An arginine on one of the target's helices makes a good landmark for this site: in the starting model it forms a salt bridge with the antibody's CDR-H1 and a hydrogen bond with CDR-H3. The target is a bacterial helix-turn-helix transcriptional regulator, and the binder is an antibody Fv. Every structure and binding effect here is computed, not measured.

Target sequence: MSEPGQPVFGEIIRDSRKKRGWSQTELGEKAGVSRPTIARVEANNDVTTATIAKIAHALGLTLELKGGD

Starting Fv: VH: QVQLQQSGPRLVRPSQTLSLTCAISGDSVSNRDEEWSWIRQSPSRGLEWLGRTYPFFSWNNDYAVSVKSRITVNPDTSRNQFTLQLNSVTPEDTALYYCARIGGDKGGVPANGIDYWGQGTLVTVSS VL: QSALTQPASVSGSPGQSITISCTGTSSDVGSGNLVNWYQQHPDKAPKVLLYEVSKRPSGVSSRFSGSKSGNTASLTISGLQAEDQADYHCSSLDSNDNWVFGGGTKLTVL

In silico complex, binder last:
């Protein structure tokens, strides 16, 4: 389990990228961010929501907030 | 099987340029899944990442702050190799130099880890 | 001086467990999970042992495990064997997209 307050969607992004057969470099080019930024996101580092939105858009993913129980 | 073979001089005089070459077999320097780096090792500083080159739109280079003013890392796609040039060397640049591949996770290689290293070249900077 | 702090040496007996620490800052180890460990036997190039804190490449024994809390990453080697005697290096990507390394830890198996 990740620590409280850390993002946990890196595996979703990595799996979606791999499903398309894209390298981290190719995703970075499509999202307008550097390869190290992709690496950070996929490893569940803290990044800005603007960065996540760019990556999600490039992958055709929707970023949503859901309430907890 | 991926193999990295280094070549270059082992003795360089102070103020000269250190130049090393890393020839790649079993992979392409243009493979967009990877990045290519130079790393050196000395007793006083341990391992030290120097810089990288990788395809990004055309080619991108990133360099360690400590050497950024003196370093160039270039791909050579026609020879399937990449090079290190470190200008204005001093005896503090004496080290064991490695070229390295940082693999992507496509095809099962470790993401963002160095999975292949060259054999190492001990470069001495002295008069 | 290295960017990340490791103990200079650690020792243990065959069959014991040992842990090697790697302490950085909020700008490197503390910034996320791009933390790697490398094993280096004498006169050989390092090889990746762990990546992304705790992930093992194919062929690396489950005796090697990793963790991270705050600015400190840890490598644990359980069931020490003579072949584990080597230098161990941690690395992290920092906020400038540079890879930074620890000073290395010499593990002696007695």
């Amino acid at each position: 389990m990740s620590e409280p307050g850390q993002p946990v969607f890196g595996e979703i992004i990595r799996d979606s990228r791999k499903k398309r057969g894209w390298s981290q470099t190719e995703l970075g080019e499509k999202a307008g961010v550097s390869r190290p930024t992709i690496a950070r996101v996929e490893a569940n580092n803290d990044v800005t929501t603007a960065t996540i939105a760019k990556i999600a858009h490039a992958l055709g993913l929707t970023l949503e907030l859901k309430g907890g129980d | 099987q991926v193999q990295l073979q280094q070549s270059g001089p082992r003795l360089v005089r102070p103020s000269q340029t250190l130049s090393l070459t890393c020839a790649i077999s079993g992979d392409s320097v243009s493979n967009r899944d990877e990045e290519w780096s130079w790393i050196r090792q000395s007793p006083s500083r341990g391992l030290e990442w120097l810089g990288r080159t990788y395809p990004f739109f055309s080619w991108n280079n990133d360099y360690a702050v400590s050497v950024k003013s003196r370093i160039t890392v270039n791909p050579d796609t026609s020879r399937n190799q990449f090079t290190l040039q470190l200008n204005s060397v001093t005896p503090e640049d004496t080290a064991l130099y490695y070229c390295a591949r940082i693999g992507g996770d496509k095809g099962g290689v470790p993401a963002n880890g160095i999975d292949y290293w060259g054999q190492g070249t001990l470069v001495t900077v002295s008069s | 001086q290295s960017a990340l702090t490791q103990p200079a040496s650690v020792s243990g007996s065959p069959g014991q467990s040992i842990t090697i620490s790697c302490t950085g800052t909020s700008s490197d180890v503390g910034s996320g999970n791009l933390v790697n460990w490398y094993q280096q036997h004498p006169d050989k190039a390092p090889k990746v042992l762990l990546y992304e804190v705790s992930k093992r490449p194919s062929g690396v024994s489950s005796r090697f495990s990793g963790s991270k809390s705050g600015n400190t990453a840890s490598l644990t080697i359980s069931g020490l064997q003579a072949e584990d005697q080597a230098d161990y290096h941690c690395s992290s990507l920092d906020s400038n997209d540079n890879w930074v390394f620890g000073g290395g830890t010499k593990l002696t198996v007695l």

Numbering runs sequentially along each chain and follows no antibody scheme. Each mutant is compared with the parent sequence, meaning the best design up to that point.

## Light-chain S31->D

Against the parent sequence, light-chain S31->D is predicted to make the Fv a poorer binder. The serine, in CDR-L1, only grazes the target's loop residues N45 and D46. The mutant cannot be placed reliably, so its contacts are unknown. Repulsion between the new carboxylate and target D46 is a reasonable guess. The serine stays.

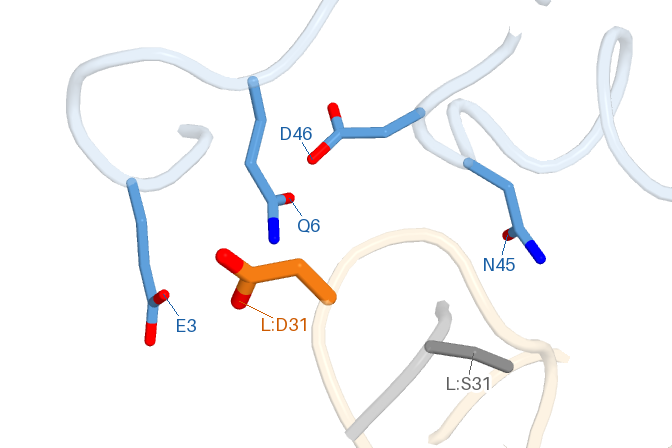
Light-chain S31->D is laid onto the parent's pose, with the old side chain in gray, the new one in orange and target E3, Q6, N45 and D46 in blue. Each close-up shows one of several predicted models, with close polar atoms joined by dashes; the description keeps to bonds found in a majority of the models.

## Heavy-chain D105->I

For heavy-chain D105->I, the computed call is worse binding. This CDR-H3 aspartate forms salt bridges with target R14, R17 and K18, and also rests against K18. Isoleucine would relieve a like-charge approach to target E42, but it cannot pair with the basic cluster. That is presumably a bad trade, although there is no trustworthy model of the mutant complex to check. The aspartate is kept.

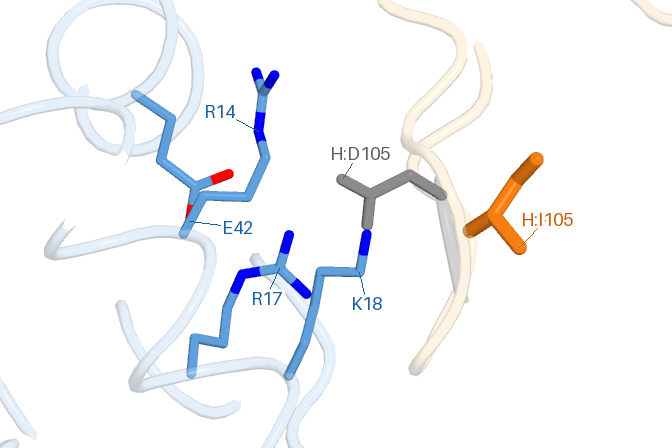
Heavy-chain D105->I is shown with target R14, R17, K18 and E42.

## Heavy-chain G103->R

With heavy-chain G103->R, predicted binding shows a gain over the parent sequence. The CDR-H3 glycine lies just within reach of target R35, while the arginine makes no lasting contact with the target.

The changes appear elsewhere. Heavy-chain D105 gains a backbone hydrogen bond to target Q24. Hydrogen bonds are lost between heavy-chain F57 and target E29, heavy-chain K106 and target G21, and light-chain N33 and target A43. These contacts don't readily explain the gain, though replacing a flexible glycine may help settle the loop. The swap is carried forward.

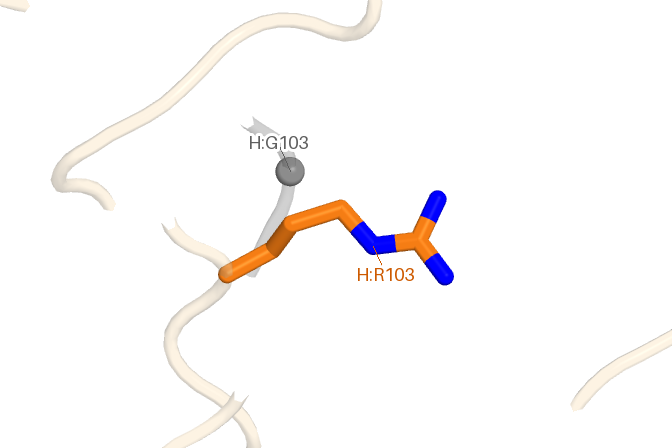
Heavy-chain G103->R is shown with no target residue close enough to draw.

## Heavy-chain K106->E

Against the parent sequence, heavy-chain K106->E is expected to lose on binding. The CDR-H3 lysine leans on target S23, whereas glutamate hardly reaches it. Lost packing may be the cost, and another negative charge beside heavy-chain D105 could also disturb the loop. The swap is dropped.

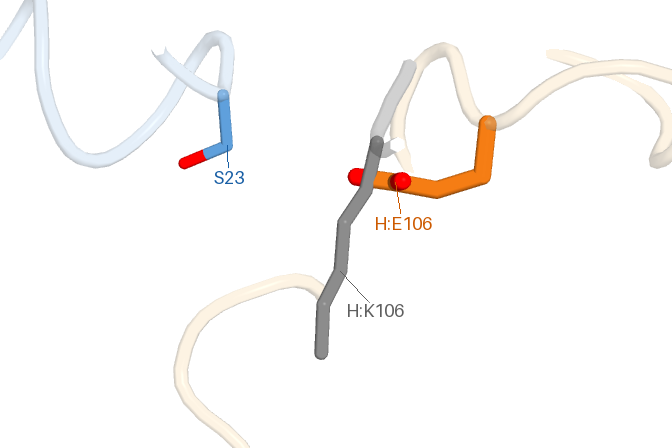
Heavy-chain K106->E is shown beside target S23.

## Heavy-chain G104->R

The thing to know about heavy-chain G104->R is that it is predicted to weaken the interaction severely. This CDR-H3 glycine skims target Q24 and R35, and the mutant gives no dependable binding pose. A long, positive side chain probably has too little room here and would also face the charge of target R35. Glycine stays: neighbouring positions in one loop can respond very differently to the same swap.

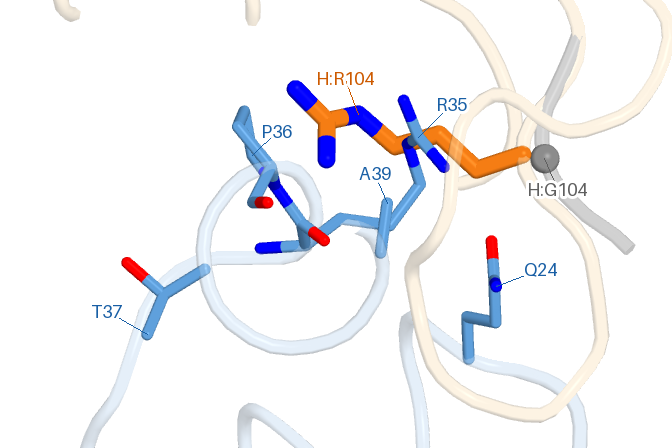
Heavy-chain G104->R is laid onto the parent's pose near target Q24, R35, P36, T37 and A39.

## Heavy-chain K106->N

Should heavy-chain K106->N be adopted, the target is predicted to be held more tightly. Both lysine and asparagine sit against target S23, so the contacts alone don't account for the difference. Taken with the glutamate result, the inference is that this spot suits a compact, neutral, polar residue that preserves the packing. Asparagine joins heavy-chain R103 in the parent sequence.

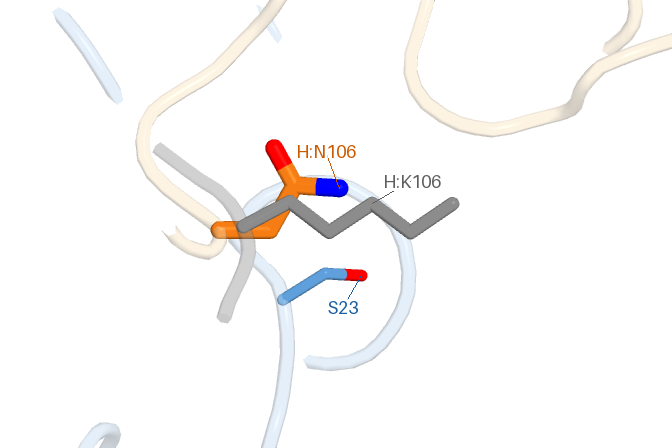
Heavy-chain K106->N is shown beside target S23.

## Heavy-chain R32->K

Against the parent sequence, heavy-chain R32->K is predicted to leave binding about unchanged. In CDR-H1, either residue makes a backbone hydrogen bond to target T25 and a salt bridge with target E29, suggesting that either positive side chain will serve. A hydrogen bond from light-chain D97 to target S34 disappears without evident cost. The parent keeps its arginine.

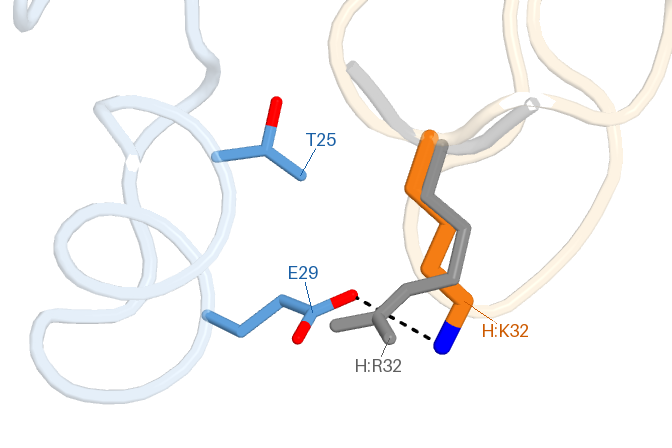
Heavy-chain R32->K is shown with target T25 and E29.

## Heavy-chain Y54->R

For heavy-chain Y54->R, the computed call is far worse binding. The CDR-H2 tyrosine makes only glancing contact with target S34, which hardly explains so large a loss, and the mutant's pose is too uncertain to read. Arginine may bring unwelcome charge near target R35, or the aromatic ring may be needed to shape the binding surface. Tyrosine is retained.

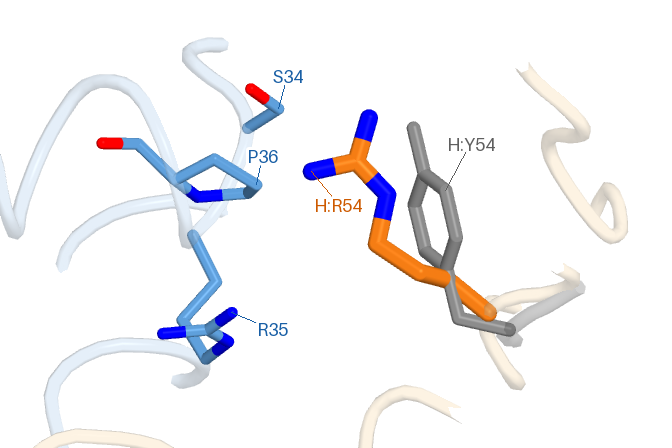
Heavy-chain Y54->R is laid onto the parent's pose near target S34, R35 and P36.

## Heavy-chain I102->E

With heavy-chain I102->E, predicted binding shows a large gain over the parent sequence. The CDR-H3 isoleucine just brushes target R35, and the glutamate has no persistent target contact of its own. However, heavy-chain E35 now packs against target R35 and P36, and light-chain S31 gains a hydrogen bond to the backbone of target D46.

The benefit therefore looks indirect. An acid may make the surroundings of target R35 more hospitable and let both chains seat more closely, even without a steady salt bridge of its own. The swap is carried forward.

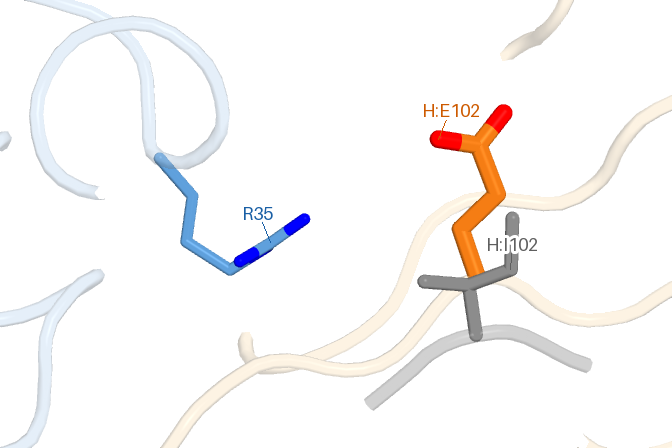
Heavy-chain I102->E is shown with target R35.

## Light-chain N33->D

Against the parent sequence, light-chain N33->D is expected to roughly tie on binding. At this CDR-L1 position, both residues rest on target A43 and use their backbone to hydrogen-bond with target A43 and N45. Main-chain bonds can survive a change from amide to acid, which probably explains the tolerance. Added packing of heavy-chain N112 on target A39 and light-chain S31 on target N45 brings no clear benefit, so asparagine stays.

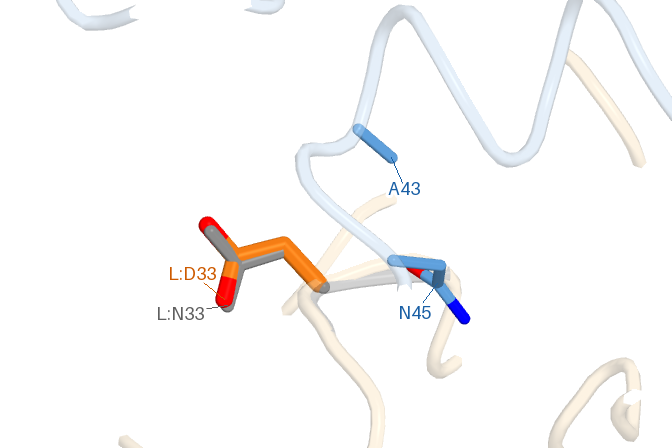
Light-chain N33->D is shown with target A43 and N45.

## Light-chain E52->F

The main point about light-chain E52->F is that it weakens the modelled interaction. The CDR-L2 glutamate forms a salt bridge with target R14, which phenylalanine exchanges for packing against target A43. Heavy-chain N112 gains contact with target A39, as does light-chain S31 with target N45, and light-chain K55 no longer sits near the like charge of target R14. Apparently none of that repays the lost salt bridge, and the swap is discarded.

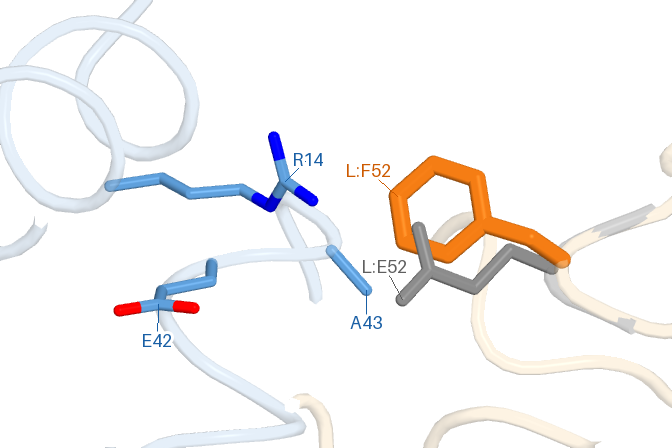
Light-chain E52->F is shown with target R14, E42 and A43.

## Light-chain S31->Y

Should light-chain S31->Y be adopted, the target is predicted to be held far more weakly. In the current parent, the serine hydrogen-bonds to the backbone of target D46 through both its main chain and its side chain. Tyrosine keeps a side-chain bond there, adds one to target R40, and lies against target R40, N45 and D46.

However, the main-chain bond to target D46 goes, along with the backbone bond from light-chain L34 to target N45. The ring may wedge CDR-L1 away from the target loop, outweighing its new contacts. Serine stays.

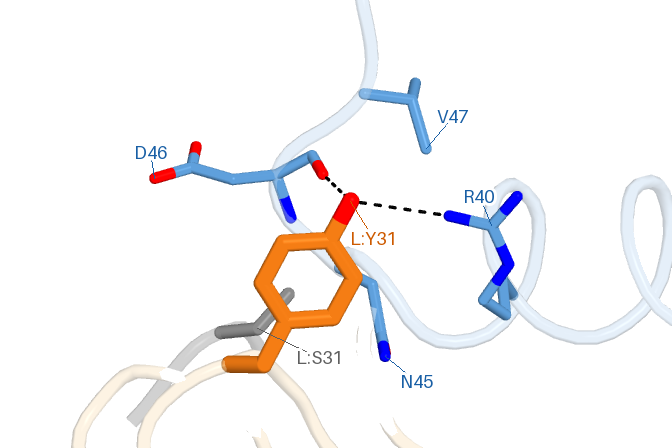
Light-chain S31->Y is shown with target R40, N45, D46 and V47.

## Heavy-chain R103->Q

Against the parent sequence, heavy-chain R103->Q is predicted to give an essentially unchanged binder. Both side chains have only marginal contact with target R35. The positive charge seems dispensable in this background, which fits the idea that the earlier gain came from replacing glycine. Arginine remains in place.

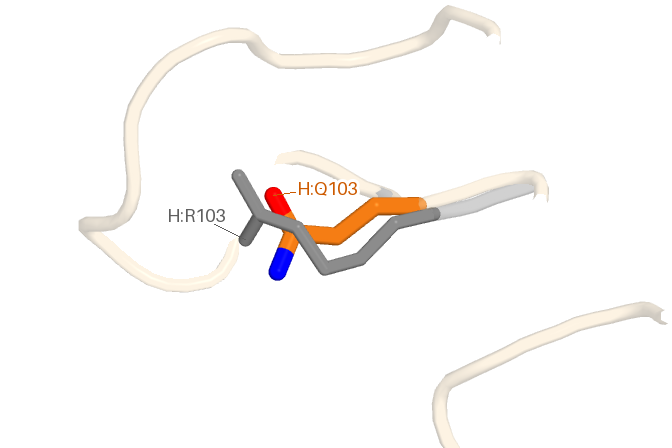
Heavy-chain R103->Q is shown with no target residue near enough to draw.

## Light-chain S95->K

For light-chain S95->K, the computed call is no real difference. The CDR-L3 serine sits at the fringe of target R40, and the lysine mutant makes a backbone hydrogen bond to that residue. The lysine side chain itself finds no partner on the target, which may be why little changes. The swap is not taken up.

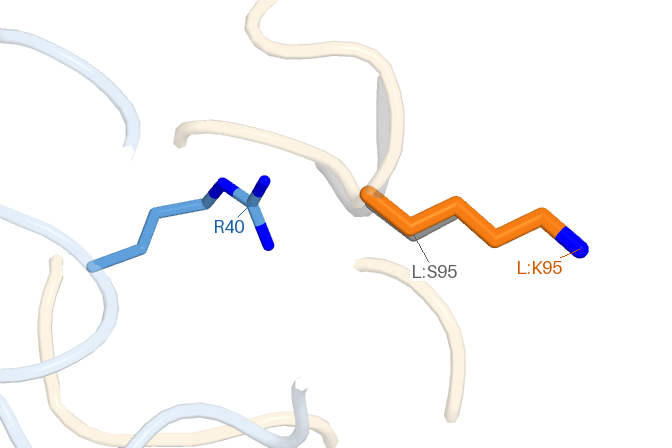
Light-chain S95->K is shown beside target R40.

## Light-chain L93->W

With light-chain L93->W, predicted binding shows a large loss relative to the parent sequence. Leucine and tryptophan both nestle against target P36 and R40 from CDR-L3, but the surrounding network suffers. Hydrogen bonds vanish between heavy-chain N112 and target Q24, light-chain S31 and target D46, and light-chain D94 and target R40. The larger ring plausibly props the interface apart, and leucine is kept.

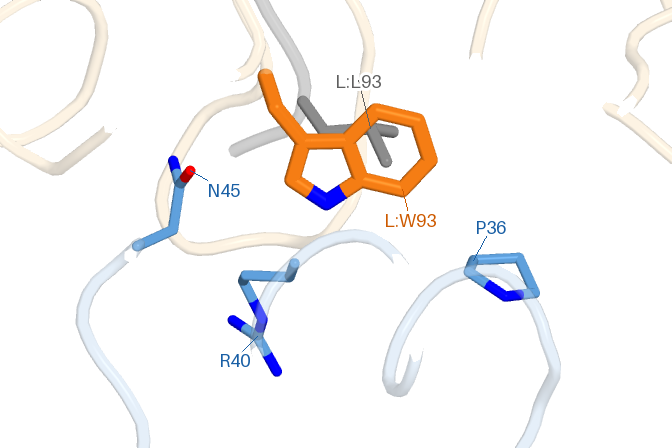
Light-chain L93->W is shown with target P36, R40 and N45.

## What the predictions favor

The best design combines heavy-chain I102->E + G103->R + K106->N with the original light chain. It is predicted to bind far better than the starting Fv, and its interface is modelled with confidence.

Final Fv: VH: QVQLQQSGPRLVRPSQTLSLTCAISGDSVSNRDEEWSWIRQSPSRGLEWLGRTYPFFSWNNDYAVSVKSRITVNPDTSRNQFTLQLNSVTPEDTALYYCARERGDNGGVPANGIDYWGQGTLVTVSS VL: QSALTQPASVSGSPGQSITISCTGTSSDVGSGNLVNWYQQHPDKAPKVLLYEVSKRPSGVSSRFSGSKSGNTASLTISGLQAEDQADYHCSSLDSNDNWVFGGGTKLTVL

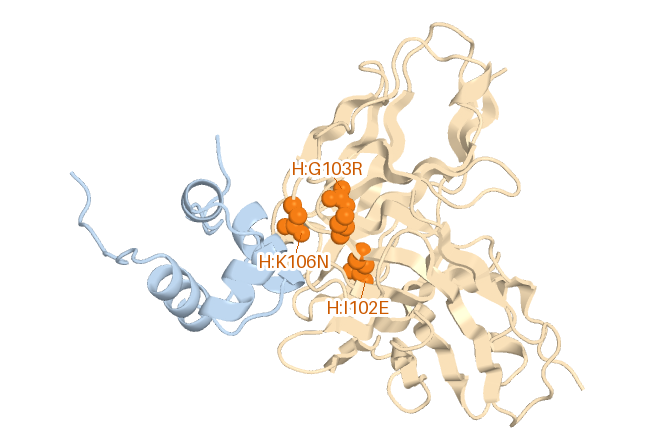
The whole final complex is shown with the target in pale blue, the binder in pale orange and the side chains that differ from the start as orange spheres.

The predictions favor acids facing the target's basic residues: heavy-chain D105 at target R14, R17 and K18, and light-chain E52 at target R14. Heavy-chain E35 and light-chain D97 likewise pair with target R35 and R40 respectively, although neither was varied. Opposite target E29, heavy-chain position 32 accepts arginine or lysine.

In heavy-chain CDR-H3, the preferred pattern is glutamate at 102, arginine or glutamine at 103, glycine at 104 and a neutral asparagine at 106. The heavy-chain aromatics Y54, F56 and F57 cover the target between G28 and S34. On the light-chain side, a small serine at 31 suits the backbone of target D46, and a medium-sized leucine at 93 fits target P36 and R40.

The predictions argue against hydrophobic replacements for the salt-bridging acids, arginine at heavy-chain 54 or 104, and acids at heavy-chain 106 or light-chain 31. They also disfavor large rings at light-chain 31 or 93, which touch the target but cost hydrogen bonds elsewhere.